Mutating an antibody Fv against a HIT domain-containing protein

The binder covered a surface of a HIT domain-containing protein from Methanomicrobiales made up of the N-terminus, a strand and the loop after it, the end of a helix, and a loop from later in the chain. Structures and binding effects alike were computed, not measured, and may be mistaken.

Target sequence: MLLANDLAYARFDLYPVSPGHLLLIPFRHVASFFEATEAEQAALLSLVHDARRLLDERYAPDGYNIGVNIGAAAGQSVMHLHVHVIPRYVGDMEDPKGGVRGVIPGRRGY

Starting Fv: VH: EVQLVESGGGLVQPGGSLRLSCAASGFDISNYTMHWVRQAPGKGLEWVASIWGSGRLKYYADSVKGRFTISADTSKNTAYLQMNSLRAEDTAVYYCAREYVDDDFDIRTYWGQGTLVTVSS VL: DIQMTQSPSSLSASVGDRVTITCRASQSIYNLLAWYQQKPGKAPKLLIYSADKLESGVPSRFSGSRSGTDFTLTISSLQPEDFATYYCQQTRNFRILTFGQGTKVEIK

The predicted pose of the binder on its target:
């Protein structure tokens, strides 16, 4: 496990939406970002920067989406906190405008 | 067990067309980058095309752009190379390859056995 | 575009010799380089990945190293089965594969 710090680590998503899709995960079993300690939240944010540097190096993406699913209503299926870092590439979809607004598909556009 | 099996090679006249198939087993091609790489007789390795998933991320060598189309059918776990307007210089063994990045972020490419395409009058 | 310059294009050596093959990348590729062995009529076989990591099942006489953009494959004691052509490949850009031109190793 090459990408980690004191409180969190990264791994590839088993079902990636794009090349290089990473999950950042605290070592402690906690389900919600809001139940993570301030130190864990800081460690996760530090790891986002490390992930971005690694992904820039290995994949040279054109952009990123970063997000967290918290609770079943938001689509959380594993009750262990996962911060998604999703690299984006020009041409990976026809109209990417709206980005994370697409969590409700018909409401992505504006 | 990961396997890549190429098929569809053969003898074709200049200006003709051929479709190569790469049947994958042991993994889901929708989650990986697949490549076609060719090797002309007595020559080195030349990248031809790449696709990630079955989607819009496709890339081509300048030498084949406009003539070759890479695609994938995830329901059959198979990647394809449609080769049109074939030329003698396209004569080669065509390999299918899968790019894999492990949890240590090490990158490895795994190869099929190849299929021979001969473009000759 | 990343270009790989591989040398020598061929060499002859005796069983037991130390053999060294080099590749230079035209720009930084970090440690993202692989070495392959190819025997006539066969697909390339992975030997080394990430510049210096040995693929499972590959004999320990094979090793890789990196200094900046210069990469080296070493065979510490050449064996008869090592007669083959060797290629380097950059692995940094998932979109495009780039290979060195190859090194043919002939046994005296």
């Amino acid at each position: 496990m090459l990408l980690a710090n004191d409180l969190a680590y990264a791994r590839f998503d088993l079902y990636p939406v794009s090349p290089g899709h990473l999950l950042l995960i605290p070592f402690r079993h906690v389900a919600s970002f809001f139940e993570a300690t301030e130190a864990e939240q800081a460690a996760l944010l530090s790891l986002v920067h490390d992930a971005r540097r690694l992904l820039d190096e290995r994949y040279a993406p054109d952009g990123y989406n970063i997000g967290v699913n918290i609770g079943a209503a938001a689509g959380q299926s594993v009750m262990h906190l996962h911060v998604h870092v999703i690299p984006r590439y020009v041409g990976d979809m026809e109209d990417p405008k709206g980005g994370v607004r697409g969590v409700i598909p018909g409401r992505r556009g504006y | 067990e990961v396997q890549l099996v190429e098929s569809g090679g053969g003898l074709v006249q200049p200006g003709g067309s051929l479709r190569l198939s790469c049947a994958a087993s042991g993994f889901d091609i929708s989650n990986y980058t697949m490549h076609w790489v060719r090797q002309a007789p007595g020559k080195g390795l030349e990248w031809v095309a790449s696709i990630w998933g079955s989607g819009r991320l496709k890339y081509y060598a300048d030498s084949v752009k406009g003539r070759f189309t890479i695609s994938a059918d995830t329901s059959k776990n198979t990647a394809y190379l449609q080769m049109n307007s074939l030329r003698a210089e396209d004569t080669a063994v065509y390999y299918c390859a899968r790019e894999y990045v492990d949890d240590d972020f090490d990158i490895r490419t795994y190869w099929g056995q190849g299929t021979l395409v001969t473009v000759s009058s | 575009d990343i270009q790989m310059t591989q040398s020598p294009s061929s060499l002859s050596a005796s069983v037991g010799d130390r053999v060294t093959i080099t590749c230079r990348a035209s720009q930084s590729i970090y440690n993202l380089l692989a070495w392959y062995q190819q025997k006539p009529g066969k697909a390339p076989k992975l030997l080394i990945y990430s510049a210096d990591k040995l693929e499972s099942g590959v004999p320990s006489r094979f090793s890789g190293s990196r200094s900046g953009t210069d990469f080296t494959l070493t065979i510490s004691s050449l064996q008869p089965e090592d007669f083959a052509t060797y290629y380097c490949q950059q692995t940094r850009n998932f979109r495009i594969l780039t290979f060195g031109q190859g090194t043919k190793v002939e046994i005296k």

The prefixes H: and L: mark the binder's heavy and light chains, and target residues have no prefix. Numbering is sequential along each chain and follows no antibody scheme.

Variant 1. The H:F105->L and L:Y30->D substitutions reduced predicted affinity for the target. In CDR-H3, H:F105 had nestled among L2, L3, F12, L22 and L54, with a backbone hydrogen bond to R58. The smaller leucine lost L3, L22 and that bond. In CDR-L1, aspartate put a negative charge beside E57, where tyrosine had rested, so poorer packing and repulsion may both have contributed.

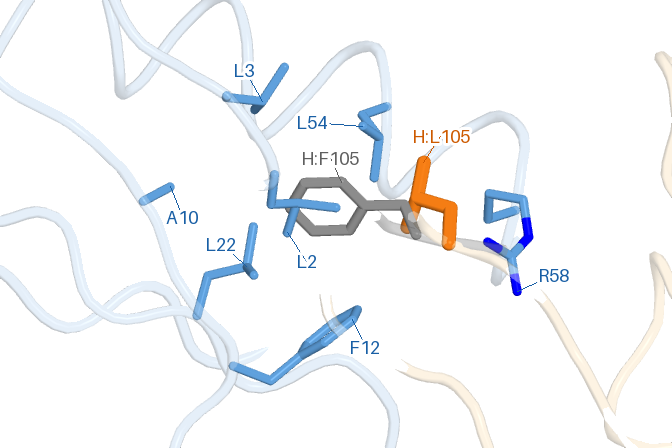
H:F105->L near L2, L3, F12, L22 and L54, with the old side chain gray, the new one orange and target residues blue. Throughout, dashed lines are the polar contacts of just the one model drawn; the text follows the consensus of the predictions, so the two can differ.

Variant 2. According to the model, H:N31->D with L:R95->W likely diminished binding greatly. H:N31 in CDR-H1 had touched P16, while L:R95 in CDR-L3 had lain against Y89 and hydrogen-bonded to the backbone of Y59 and A60. Tryptophan probably could not reproduce those bonds, but the variant could not be placed reliably on the target.

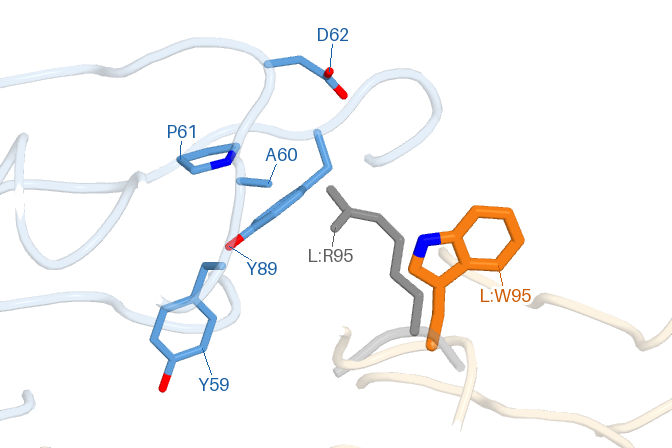
L:R95->W, overlaid on the working design's pose, near Y59, A60 and Y89.

Variant 3. Checked in silico, H:R56->T with H:L57->K looked like a major downgrade. In CDR-H2, H:R56 had bonded to the G91 backbone and stretched along D92, M93 and E94, while H:L57 met P19, Y89 and D92. No dependable binding mode emerged, perhaps because threonine lacked the reach and lysine brought charge to a partly nonpolar patch.

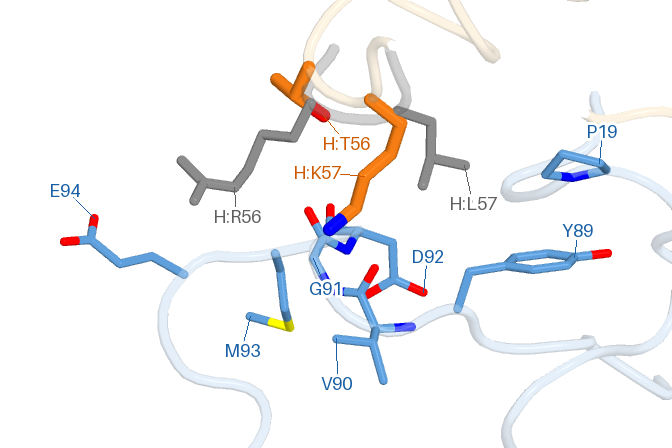
H:R56->T and H:L57->K, overlaid on the working design's pose, near P19, Y89 and G91 to E94.

Variant 4. The predicted effect of L:Y30->R and L:F94->S on binding, judged against the working design, was a reduction. Arginine lay against E57 without forming a salt bridge. In CDR-L3, serine traded the ring's contacts with P19, Y59 and Y89 for hydrogen bonds to the R58 backbone, possibly a poor exchange for nonpolar burial. L:R92 also lost its bond to D56.

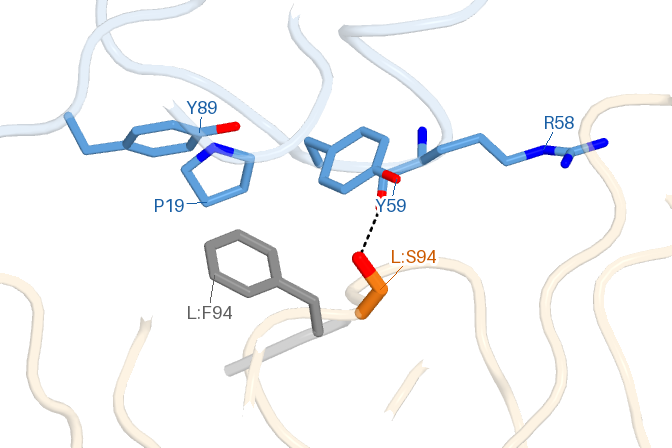
L:F94->S beside P19, R58, Y59 and Y89.

Variant 5. Following H:R56->L, H:F105->Y, L:Y30->H and L:F94->D, the binder was expected to hold the target far less tightly. H:Y105 kept most of the old packing and added a bond to the L3 backbone, and L:H30 still met E57. The larger losses lay elsewhere: H:L56 retained only D92, and L:D94 only Y59. No single mutation could be blamed.

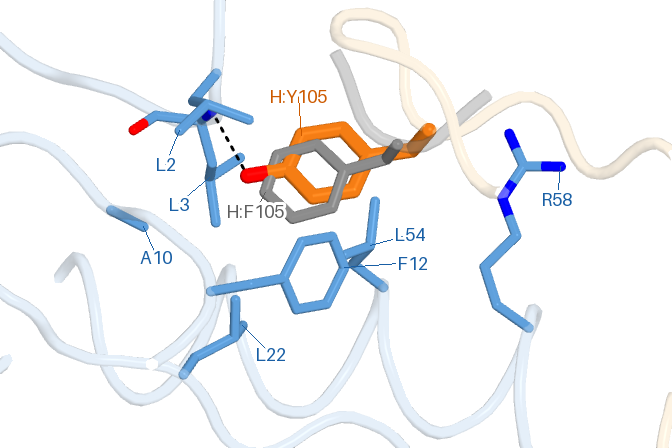
H:F105->Y among L2, L3, F12, L54 and R58.

Variant 6. Evaluated with H:W52->V and H:F105->I, the binder was predicted to bind much more weakly than the working design. H:W52 in CDR-H2 had covered P16, V17, S18 and P19. Both mutations replaced broad rings with short, branched side chains that probably covered less surface, although the complex was too uncertain to show new contacts.

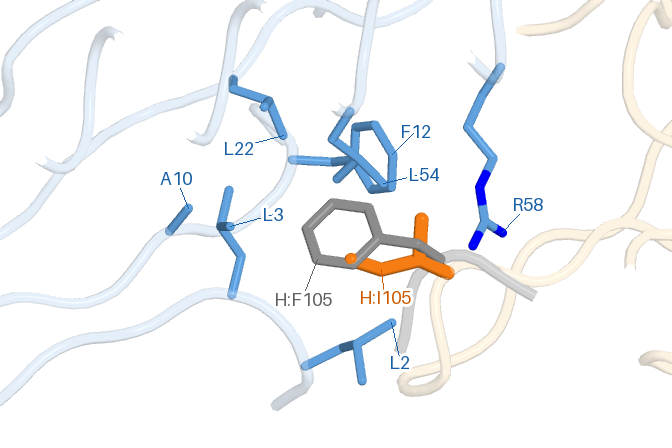
H:F105->I, overlaid on the working design's pose, near L2, F12 and L54.

Variant 7. The L:Y30->S and L:F94->S substitutions lowered computed affinity. L:S30 gained a hydrogen bond to E57, but L:S94 touched only Y59, giving up P19 and Y89. H:W52 also lost V17, and L:R95 its bond to Y59, suggesting that the ring of L:F94 had helped seat its neighbors.

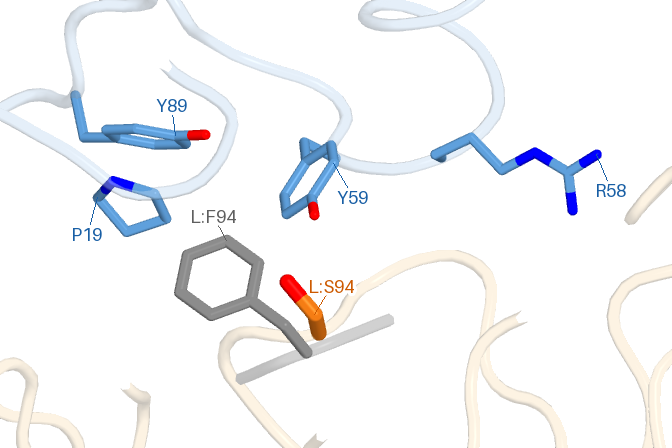
L:F94->S with P19, Y59 and Y89.

Variant 8. From what the model said, H:N31->Y with L:R92->K likely enhanced binding. Tyrosine kept P16 and reached Y15, plausibly because its ring suited both a proline and another aromatic. In CDR-L3, lysine gave up arginine's bonds to the backbone of D56 and E57 and only grazed E57 and R58. The contacts pointed toward the tyrosine, though it was not tested alone. Both mutations entered the working design.

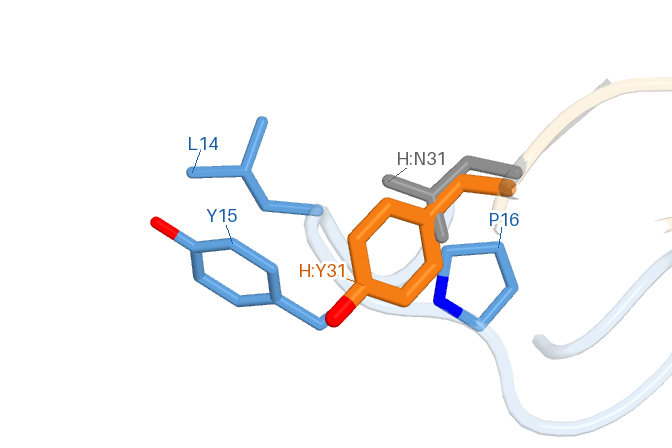
H:N31->Y beside L14, Y15 and P16.

Variant 9. In silico, H:D103->T with L:F94->Y looked like a downgrade. H:D103 in CDR-H3 had leaned on R11 and hydrogen-bonded to the F12 backbone, whereas threonine made no lasting contact. L:Y94 kept P19, Y59 and Y89, though L:R95 slipped off Y89. Losing the aspartate's hold on the strand was one plausible cause.

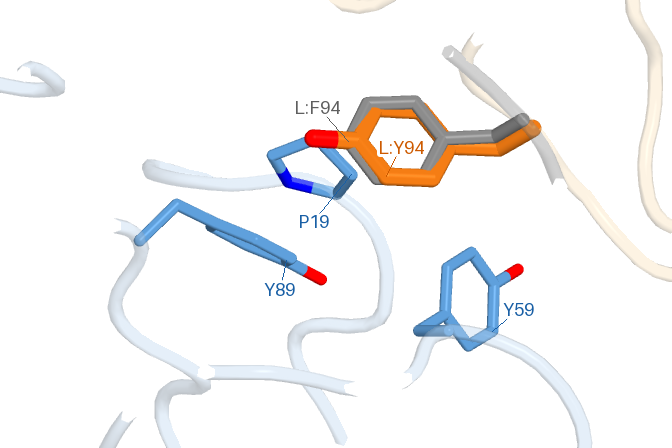
L:F94->Y against P19, Y59 and Y89.

Variant 10. The modelled effect of H:F105->Y and L:L32->F on binding was an improvement. H:Y105 kept F12, L54 and R58, exchanged L3 and L22 for L2, and bonded to the L54 backbone while losing the bond to R58. L:F32 in CDR-L1 lay against R58, as leucine had. R58 gained a salt bridge with H:E99 and a bond from the L:T91 backbone, and L:K92 bonded to the E57 backbone. Because the same tyrosine appeared in variant 5, any benefit apparently depended on context. Both mutations were carried forward.

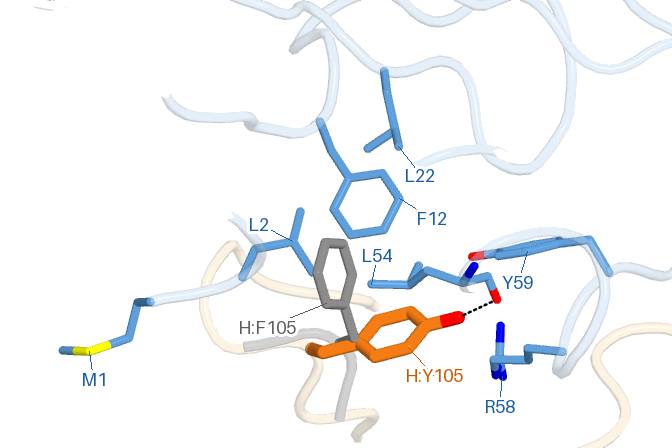
H:F105->Y among L2, F12, L54, R58 and Y59.

Variant 11. Following H:W52->F, H:I107->V, L:Y30->S and L:D52->S, the binder was predicted to bind more tightly. H:F52 still covered P16 to P19, and H:V107 in CDR-H3 still met R58. L:S30 only brushed E57, to which tyrosine had hydrogen-bonded, and neither L:D52 nor L:S52 in CDR-L2 steadily engaged the target. H:Y105 gained Y59, while L:K92 lost its bond to E57. These shifts did not clearly explain the gain. All four mutations joined the working design.

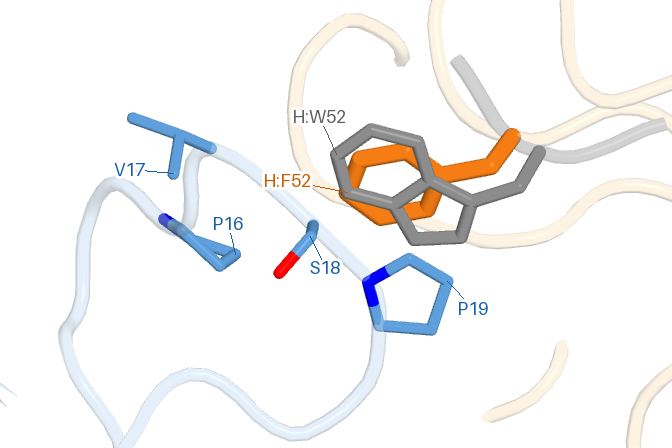
H:W52->F over P16, V17, S18 and P19.

Variant 12. Evaluated with H:T33->L, H:S54->D, H:D103->N and H:Y105->F, the binder bound more weakly than the working design in the model. H:L33 in CDR-H1 scarcely reached P19, and H:D54 in CDR-H2 found no steady partner. H:N103 kept R11 and F12 but lost a backbone bond with L2. H:F105 lost R58, Y59 and the bond to L54, consistent with a useful role for the hydroxyl in this setting.

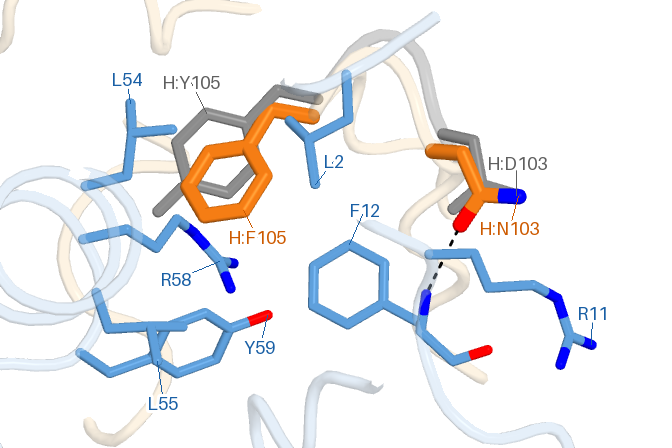
H:Y105->F and H:D103->N near L2, R11, F12, L54, R58 and Y59.

Variant 13. The H:Y31->G and H:D102->G substitutions sharply reduced predicted affinity. H:G31 lost Y15 and hardly reached P16. H:G102 in CDR-H3 grazed F12 as aspartate had, but neighboring H:D103 let go of R11 and F12, and H:Y105 lost Y59. Glycine's flexibility may have unsettled that loop.

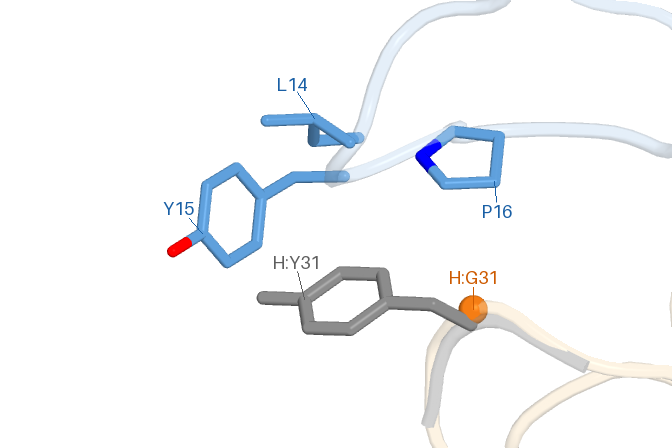
H:Y31->G beside L14, Y15 and P16.

Variant 14. By the model's account, H:Y31->W, H:L57->Y, H:D104->V and L:F94->D likely diminished binding severely. The mutations enlarged two packing residues, replaced a CDR-H3 aspartate that had bonded to the M1 backbone, and put charge where a ring had met P19, Y59 and Y89. Without a trustworthy complex, crowding and lost contacts remained only possible explanations.

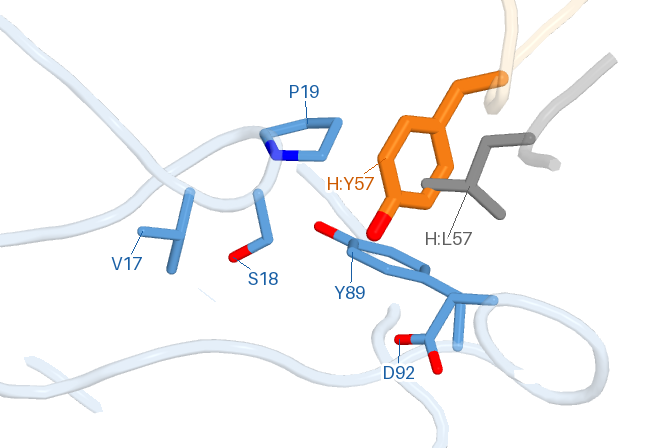
H:L57->Y near P19, Y89 and D92.

Variant 15. Checked computationally, H:R56->K with L:F32->D looked like a large downgrade. Lysine kept the positive charge yet only skimmed the loop where arginine had packed along D92, M93 and E94. L:D32 replaced ring packing with a salt bridge to R58, and L:K92 gained one with E57, but R58 lost its links to H:E99 and the L:K92 backbone. The new charge pairs apparently did not repay these losses.

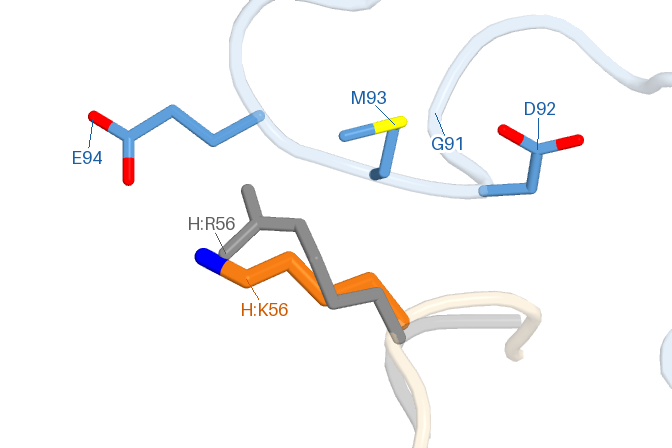
H:R56->K alongside G91, D92, M93 and E94.

Variant 16. The predicted effect of H:R56->F and L:F94->W, judged against the working design, was roughly neutral. H:F56 preserved contact with D92, M93 and E94, suggesting that coverage mattered more than charge there. L:W94 kept the old contacts and added R58 and a bond to the Y59 backbone, while H:D103 formed a salt bridge with R11. The extra contacts brought no clear gain, and neither mutation was kept.

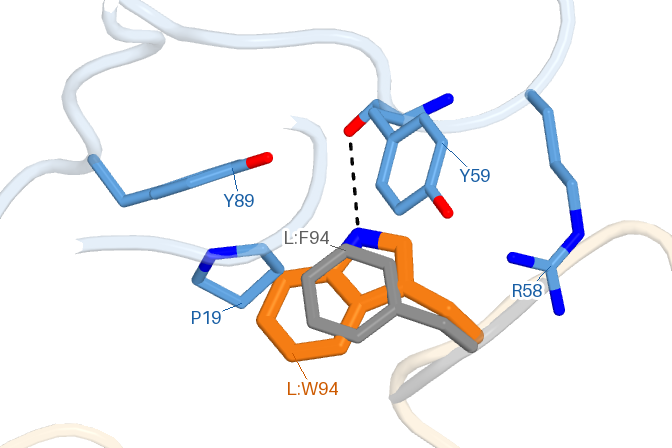
L:F94->W against P19, R58, Y59 and Y89.

The best design was variant 11, which had a confidently modelled interface and was predicted to bind far better than the start. It carried H:N31->Y, H:W52->F, H:F105->Y, H:I107->V, L:Y30->S, L:L32->F, L:D52->S and L:R92->K.

Final Fv: VH: EVQLVESGGGLVQPGGSLRLSCAASGFDISYYTMHWVRQAPGKGLEWVASIFGSGRLKYYADSVKGRFTISADTSKNTAYLQMNSLRAEDTAVYYCAREYVDDDYDVRTYWGQGTLVTVSS VL: DIQMTQSPSSLSASVGDRVTITCRASQSISNFLAWYQQKPGKAPKLLIYSASKLESGVPSRFSGSRSGTDFTLTISSLQPEDFATYYCQQTKNFRILTFGQGTKVEIK

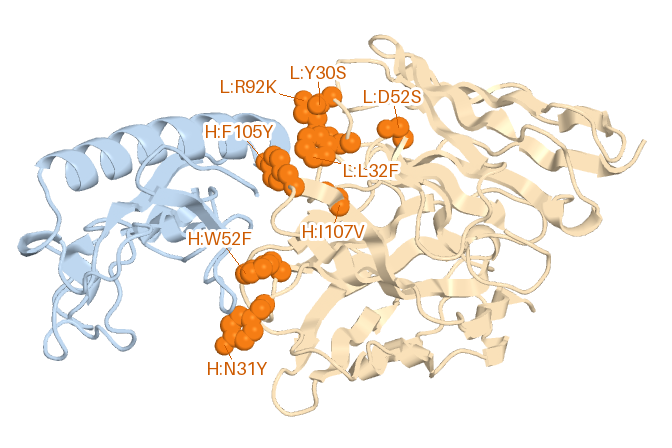
The final complex, with the target pale blue, the binder pale orange and side chains that differ from the start as orange spheres.

Since mutations always came in groups, each position's preference was an inference. The predictions favored aromatic rings on the target's nonpolar patches: H:Y31 on Y15 and P16, H:F52 over P16 to P19, H:Y105 among L2, F12 and L54, and L:F94 against P19, Y59 and Y89. They also favored enclosing R58 with the acidic H:E99 and the nonpolar H:V107 and L:F32. Exposed target backbone suited hydrogen bonds from H:D103, H:D104 and L:R95, while the Y89 to E94 loop suited H:L57 and a side chain with a flat face, H:R56 or perhaps H:F56.

The predictions disfavored replacing those four rings with small, aliphatic or charged residues, putting glycine into CDR-H3, placing an acid beside E57, and giving up established packing for a new hydrogen bond or salt bridge.